Side-chain replacements in a minibinder against a YqaJ viral recombinase domain-containing protein

A tyrosine on a strand near the N-terminus is the most distinctive residue of this site, offering a broad aromatic face for a binder to lean on. It belongs to the target, a YqaJ viral recombinase domain-containing protein from Euteleosteomorpha.

The target sequence, possibly a single domain of that protein, was: MKNVNYSRCGLVIHPDVPWLGASPDGLIYDPMECPPFGLVEIKCPNVKNDVDCKYLQMQHGTATLQRRHAYYWQVQGQLLITGLQWCDFVVCAQEDVLVQRLHLDPEVTGVIREKADYYYYYVNIYMQNYLSLKPQH

The starting 90-residue minibinder was: MELWVKAKPKRSAADMSVYERKVFALGLLALITARRSGSNEATLTVDGVRVTVSATGPDDDDRYEVTVTMEDEDGNETTYPLTVEEIPRA

Here is the predicted structure of the unmutated complex.
């Protein structure tokens, strides 16, 4: 019997992009990957089969996560924030389960980083005003 | 596609809560990962739920019989049999 390391992730904040937090479903270890740790993201849609999922598309006889869907960008954001390179994306429909391993997409994460840097300036000003109004412990 | 799995639970997951489905899915991932290292069994613990997963096969049609067993902190055990058509090889 092989024990597999799984750890629940709390809120994860990238040190260079602290306003862009992540809450993946967990970490999993695969010694065949480099690096061997990856993320887990599990979606449980209320549909009978994964072919009924709007965010999946048929590709080579298999349903895969659409690159332009918000979930794909969510995974890429989580990879950017954590610094990891892969994520197991799981779709657990009512009557079937699909697992797709997604890897860091430099084109998508480049766009995410640009948008986050823009919003950091705006949010930083807003957050400074918000924190100034709250009582301290 | 590096890791791809298609699984058919023999019992519908429609009655499982979102949390139970997530724990079930983590069990399946643990088995997939164990298979890459040449094992047919995996165990993990999620928030006090002990998850044990095993596979037998493949049969003549390249299908695996997989069982996910979830035991809560009170010792209540639920078993989910499923058929898996594709599991990554070690």
């Amino acid at each position: 019997m092989k024990n597999v390391n799984y750890s629940r992730c709390g809120l994860v904040i990238h040190p260079d992009v602290p306003w862009l937090g992540a809450s993946p479903d967990g970490l999993i270890y695969d010694p065949m990957e480099c690096p061997p740790f990856g993320l887990v993201e599990i979606k449980c849609p209320n549909v009978k089969n994964d072919v009924d999922c709007k965010y999946l598309q048929m590709q080579h006889g298999t349903a895969t996560l659409q690159r332009r869907h918000a979930y794909y960008w969510q995974v890429q954001g989580q990879l950017l924030i954590t610094g990891l390179q892969w994520c197991d994306f799981v779709v657990c429909a009512q009557e079937d389960v699909l697992v797709q391993r997604l890897h860091l997409d430099p084109e998508v994460t480049g766009v995410i980083r640009e948008k986050a840097d823009y919003y950091y300036y705006y949010v930083n000003i807003y957050m400074q005003n918000y924190l100034s109004l709250k009582p301290q412990h | 596609m590096e890791l791809w799995v298609k699984a058919k639970p023999k019992r519908s997951a429609a009655d499982m809560s979102v949390y139970e489905r997530k724990v079930f899915a983590l069990g399946l991932l643990a088995l997939i990962t164990a298979r890459r290292s040449g094992s047919n069994e995996a165990t993990l613990t999620v928030d006090g739920v002990r998850v044990t997963v095993s596979a037998t096969g493949p049969d003549d049609d390249d299908r695996y019989e997989v069982t996910v067993t979830m035991e809560d902190e009170d010792g209540n055990e639920t078993t989910y049999p499923l058929t898996v058509e594709e599991i990554p090889r070690a």

All structures and effects on binding described here were computed by prediction, and none was measured. In the starting model, the binder's first strand paired with the target strand running from Val97 to Arg101. Its first helix lay across target Val40, Ile42 and Val90, and its second strand followed the target's N-terminus to that tyrosine, Tyr6. Each mutant was built on the best design so far, called the baseline, and compared with it.

The Ala14Tyr and Leu44Arg variant of the binder was predicted to lose affinity. Ala14, in a loop, had rested against target Gln94, which the tyrosine only grazed. On the second strand, Leu44 had leaned on target Tyr6, while arginine found no steady partner. Trading a hydrophobic contact for an unpaired charge may have hurt, though the two replacements were not separated.

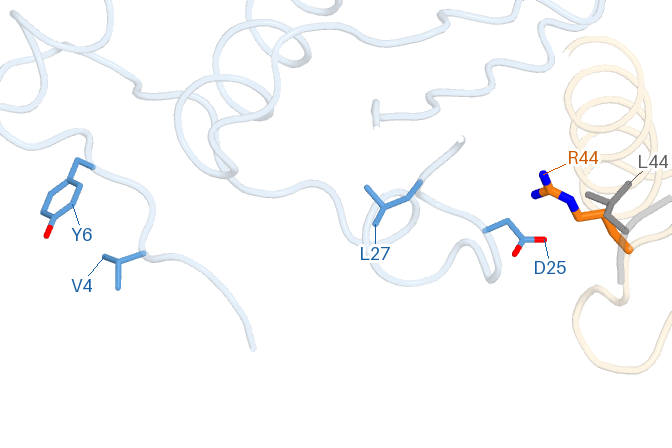
Leu44Arg is shown with the old side chain in gray, the new one in orange, and target Val4, Tyr6, Asp25 and Leu27 in blue. Each close-up shows one of several predicted models, with close polar atoms joined by dashes; some don't hold up in repeat predictions, and the text doesn't count them.

Following Ala7Val and Arg21His, the modelled complex was less stable. Arg21, on the helix, had lain against target Cys44 and Cys92 and hydrogen-bonded to the Pro45 backbone, whereas the shorter histidine kept only Cys44. The binder shifted, and the backbone hydrogen bond of first-strand position 7 moved from target Val97 to Glu95. Either replacement could have driven the shift.

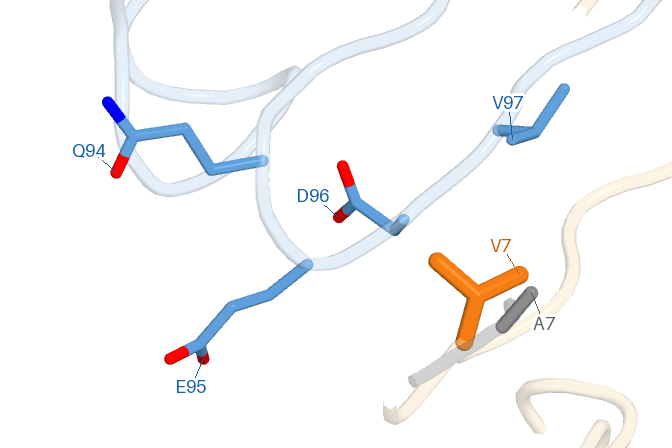
Ala7Val is shown by target Glu95, Asp96 and Val97, with the old binder laid onto the new pose.

When edited by Glu2Gln and Ser37Asp, the binder was expected to bind less strongly. Gln2, near its N-terminus, gained contact with target Gln100, but helix position 37 let go of target Lys2, and nearby binder Thr33 lost target Val4 and Asp30. An aspartate may be unwelcome near the target's acidic Asp30 and Glu33, although it was not tested alone.

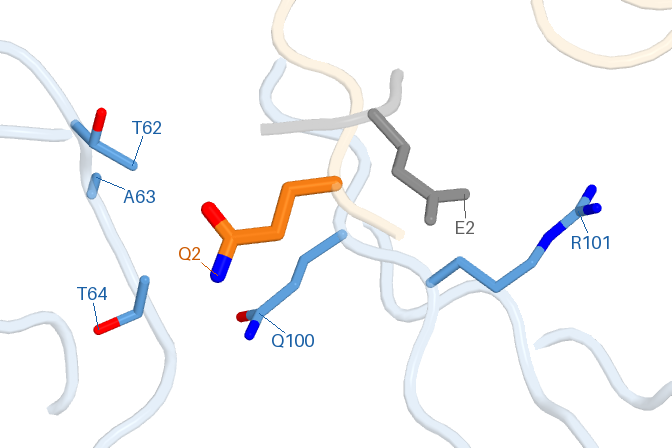
Glu2Gln is shown by target Thr62, Gln100 and Arg101, with the old binder laid onto the new pose.

The computed effect of Lys22Glu on binding was about neutral, and the baseline stayed as it was. This helix lysine had formed a salt bridge with target Asp25 and touched Ile42, while glutamate merely brushed Ile42 and Cys44. Since reversing the charge made so little difference, the bridge was probably worth little, as is common when water competes for the charges.

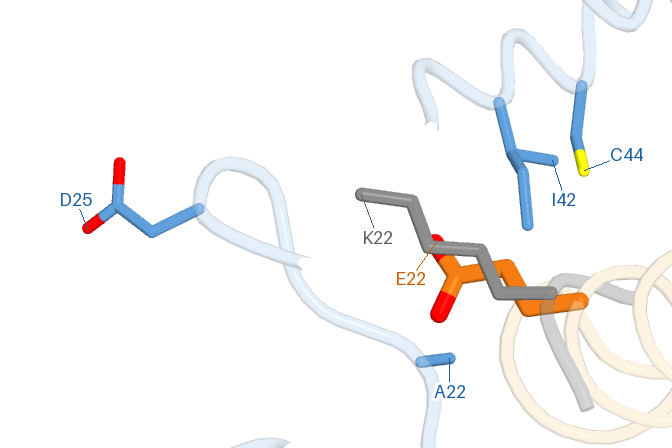
Lys22Glu appears with target Ala22, Asp25, Ile42 and Cys44.

The predicted binding call for Ala13Asp was a large loss. This loop alanine had sat against target Gln94 and shared a backbone hydrogen bond with it. Aspartate lost the bond and nearly all the contact. A likely reason is that a carboxylate held close to paired backbones is costly to strip of water and can compete for their amide groups.

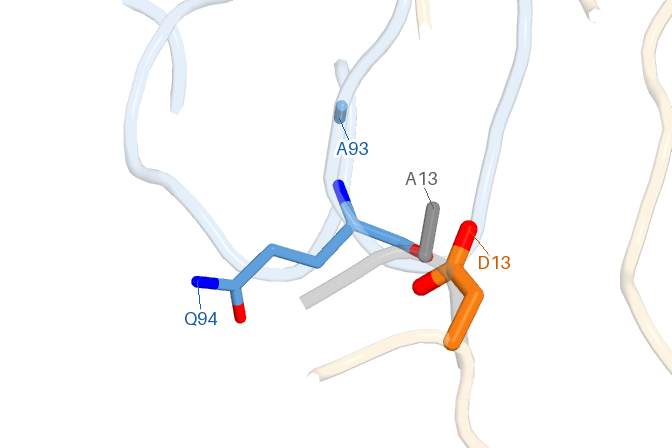
Ala13Asp is drawn beside target Ala93 and Gln94.

With Ser12Gln and Ala30Lys, predicted binding went down. Loop residue 12 gained a hydrogen bond to target Glu95. On the helix, however, Ala30 had fitted against target Val4, and lysine gave that up for a faint touch on Ile28. Binder Thr33 also lost target Val4, which suggests that a long, charged side chain fitted this stretch poorly.

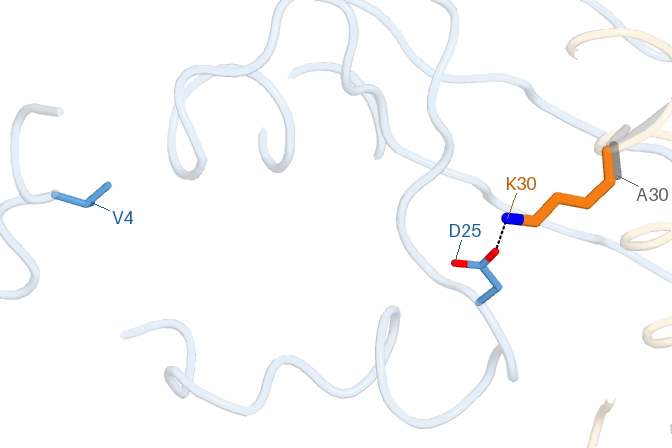
Ala30Lys is drawn beside target Val4 and Asp25.

The Ala7Val and Leu28Asp variant lost a great deal of predicted affinity. Both original residues had engaged target Val97, Ala7 through its backbone and Leu28 by packing from the helix. The mutant could not be placed reliably on the target, so its contacts are unknown. A charge facing a hydrophobic valine is a plausible cause, but Ala7Val may have contributed.

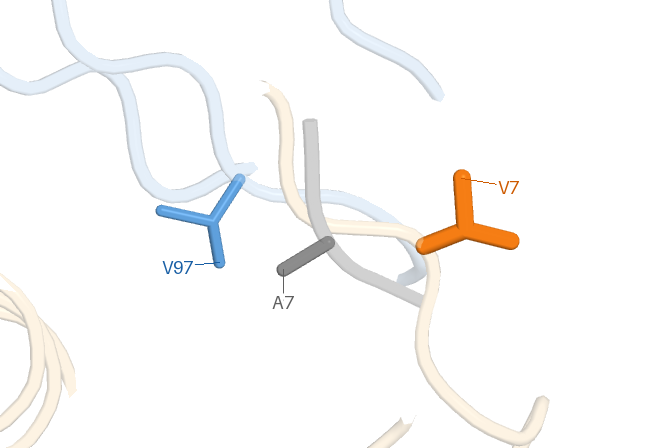
Ala7Val is shown by target Val97, with the variant laid onto the earlier design's pose.

Following Leu3Ser, the complex was computed to be less stable. This first-strand position kept its backbone hydrogen bond to target Arg101 but no longer packed against that residue. Strand pairing apparently supplied only part of its value, since leucine can cover the aliphatic stem of an arginine and serine is too small and polar to do so.

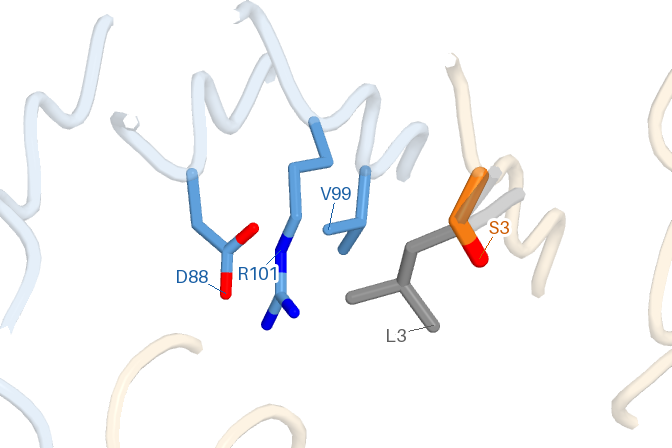
Leu3Ser appears with target Asp88, Val99 and Arg101.

Once edited by Lys22Glu and Ser37Gln, the binder was predicted to bind more strongly, and this mutant became the baseline. Position 22 again gave up its bridge to target Asp25. Gln37 kept target Lys2 and also reached Pro31, while neighboring binder Arg36 gained a salt bridge to target Glu33. Because Lys22Glu alone had been neutral, the longer, uncharged glutamine probably made the difference.

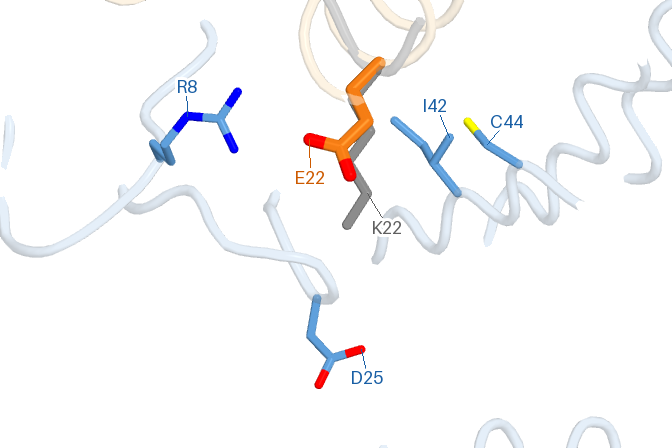
Lys22Glu is shown among target Arg8, Asp25, Ile42 and Cys44.

The modelled effect of Ala34Tyr on binding was detrimental. The helix alanine had touched target Lys2, whereas the tyrosine met target Trp19 in a shifted pose. Binder Leu26 came away from target Tyr6, and binder Leu29 from target Val90 and Val99. The ring seems to have been too bulky for the helix to stay seated.

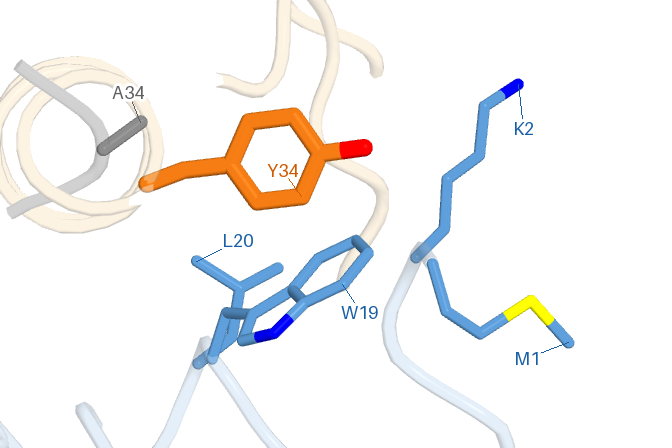
Ala34Tyr appears with target Met1, Lys2, Trp19 and Leu20.

For Thr33Ile, the predicted binding call was a gain, and the replacement was carried forward. In the baseline, this helix threonine had only skimmed target Ile28, Tyr29 and Asp30. Isoleucine settled against Val4, Ile28 and Asp30, and binder Gln37 picked up target Met32. A larger, nonpolar side chain with the same branching presumably filled this partly hydrophobic patch better.

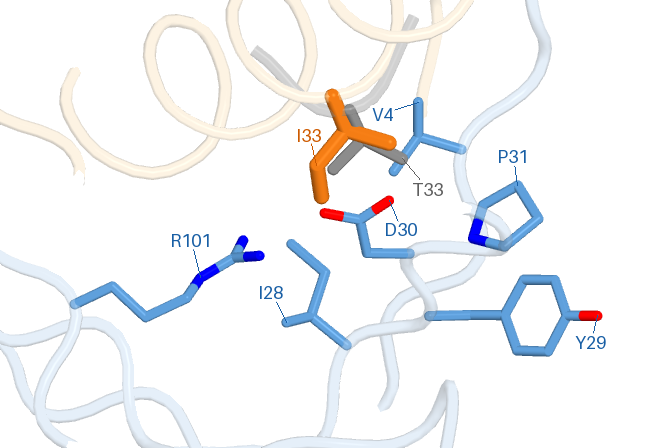
Thr33Ile is shown among target Val4, Ile28, Tyr29 and Asp30.

With Trp4Leu and Val53Ala, computed binding went up, and both joined the baseline. On the first strand, tryptophan had contacted target Thr62 and Leu98, while leucine lay against Thr62, Thr64 and Gln100. Binder Pro9 gained target Asp96 and Val97, although binder Leu29 lost target Val90 and Val99. Position 53, on the third strand, had no steady target contact before or after. Leucine may have let the strand settle, but an indirect effect of Ala53 cannot be excluded.

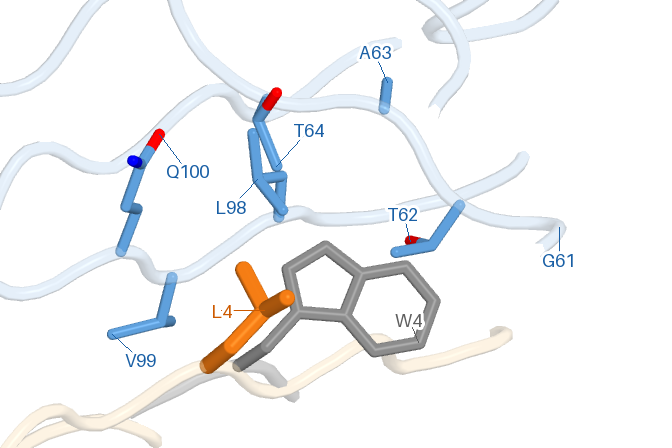
Trp4Leu is shown among target Thr62, Thr64, Leu98 and Gln100.

The Leu26Phe variant was predicted to lose affinity. This helix position kept target Tyr6 and Ile42 and added Val40. Elsewhere, binder Glu41 lost its backbone hydrogen bond to target Lys2, and binder Ala34 and Thr43 lost packing against the target's N-terminus. The larger ring may have bought local contact at the expense of the neighboring strand pairing.

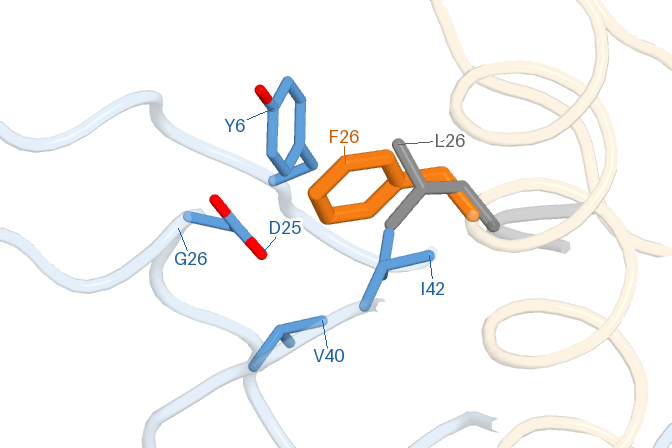
Leu26Phe is drawn beside target Tyr6, Val40 and Ile42.

Following Ala13Leu, the modelled complex was about equally stable, and the replacement was not kept. Leucine preserved both the backbone hydrogen bond and the packing with target Gln94, while contacts elsewhere came and went. Set beside Ala13Asp, this suggests that the loop position had room for a larger side chain and that the aspartate's trouble was its charge.

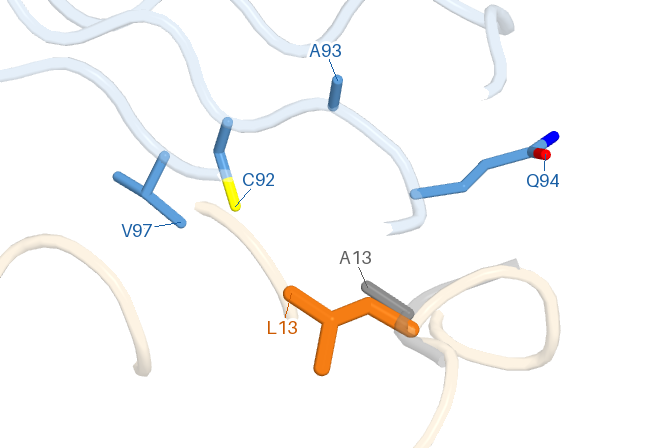
Ala13Leu appears with target Cys92, Ala93, Gln94 and Val97.

When edited by Lys8Arg and Leu26Phe, the binder was expected to bind less strongly. First-strand position 8 stayed at the fringe, with arginine just brushing target Glu95 and Asp96. Phe26 added target Asp25 and Val40, but binder Ala34 again lost target Lys2, and binder Arg36 lost its bridge to target Glu33. The result resembled that of phenylalanine alone.

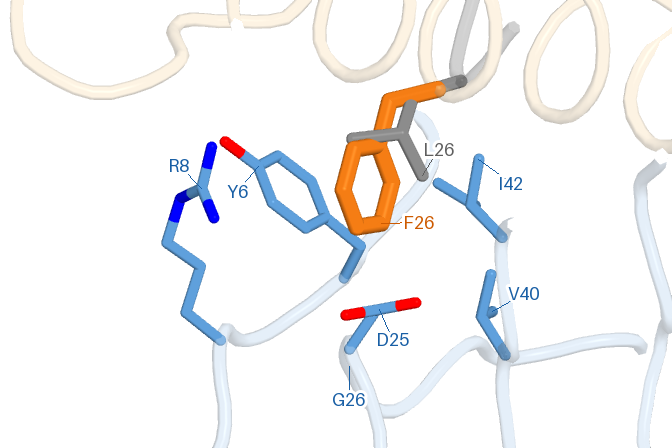
Leu26Phe is shown among target Tyr6, Asp25, Val40 and Ile42.

The predicted effect of Ala13Leu with Leu44Phe was roughly neutral, leaving the baseline unchanged. Leu13 again held target Gln94 as alanine had. Phe44 might have stacked on target Tyr6, yet it made no lasting contact where leucine had made one. That contact therefore looked dispensable, and its loss alone probably does not explain the earlier mutant containing Leu44Arg.

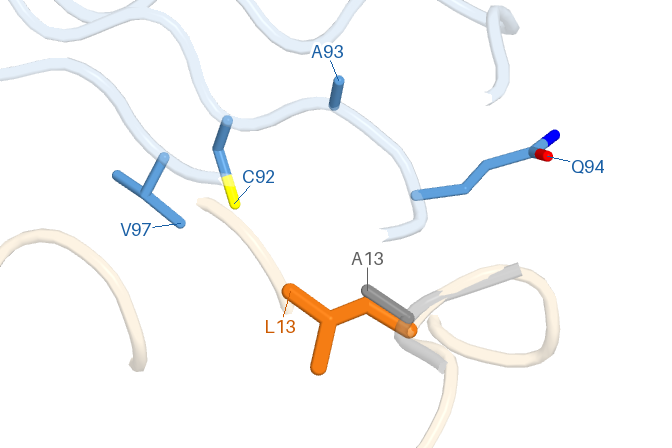
Ala13Leu is drawn beside target Cys92, Ala93, Gln94 and Val97.

The computed binding call for Ala25Met with Leu26Phe was essentially no change, and neither was kept. On the helix, Ala25 had touched target Ile42, and methionine extended to Val90, Cys92 and Val97 as well. Phe26 left target Tyr6 and met Val40 and the stretch from Gly21 to Pro24, while binder Leu28 lost target Val97. Since Leu26Phe alone had been unfavorable, the methionine's added hydrophobic packing may have compensated.

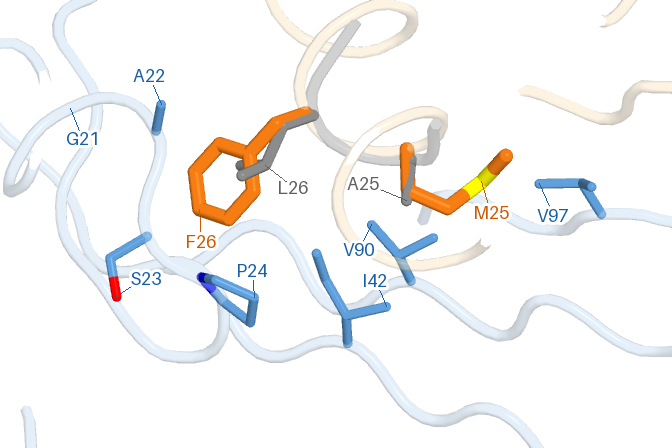
Ala25Met and Leu26Phe are shown by target Gly21 to Pro24, Ile42, Val90 and Val97, with the old binder laid onto the new pose.

The best design overall carried Trp4Leu, Lys22Glu, Thr33Ile, Ser37Gln and Val53Ala. It was predicted to bind far better than the start, with a confidently modelled interface.

Its sequence was: MELLVKAKPKRSAADMSVYEREVFALGLLALIIARRQGSNEATLTVDGVRVTASATGPDDDDRYEVTVTMEDEDGNETTYPLTVEEIPRA

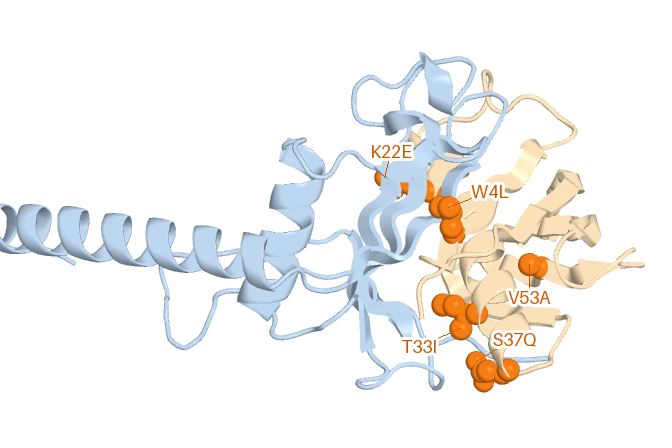
The whole final complex is shown with the target in pale blue, the binder in pale orange, and side chains that differ from the start as orange spheres.

For this target, the predictions favored paired strands together with a closely fitted helix. Binder positions 3, 5 and 7 made backbone bonds to target Arg101, Val99 and Val97, and positions 41 and 43 did the same with target Lys2 and Val4. Leucine was preferred to serine at 3, and leucine at 4 was favored in the company of Ala53. Loop position 13 held target Gln94 with either alanine or leucine.

On the binder's helix, the favored pattern was arginine at 21 reaching the target backbone, leucines at 26, 28 and 29 over the hydrophobic surface, and small alanines at 30 and 34. Isoleucine at 33 suited target Ile28, and glutamine at 37 sat beside an Arg36 bridged to target Asp30 and Glu33. Position 22 tolerated either charge.

The predictions argued most directly against aspartate at binder position 13, serine at 3, tyrosine at 34 and phenylalanine alone at 26. Aspartate at 28 or 37, lysine at 30, histidine at 21 and valine at 7 were also suspect, though seen only in paired replacements. Added bulk was favored where it seemed to fill a gap and left the helix and strand pairings in place.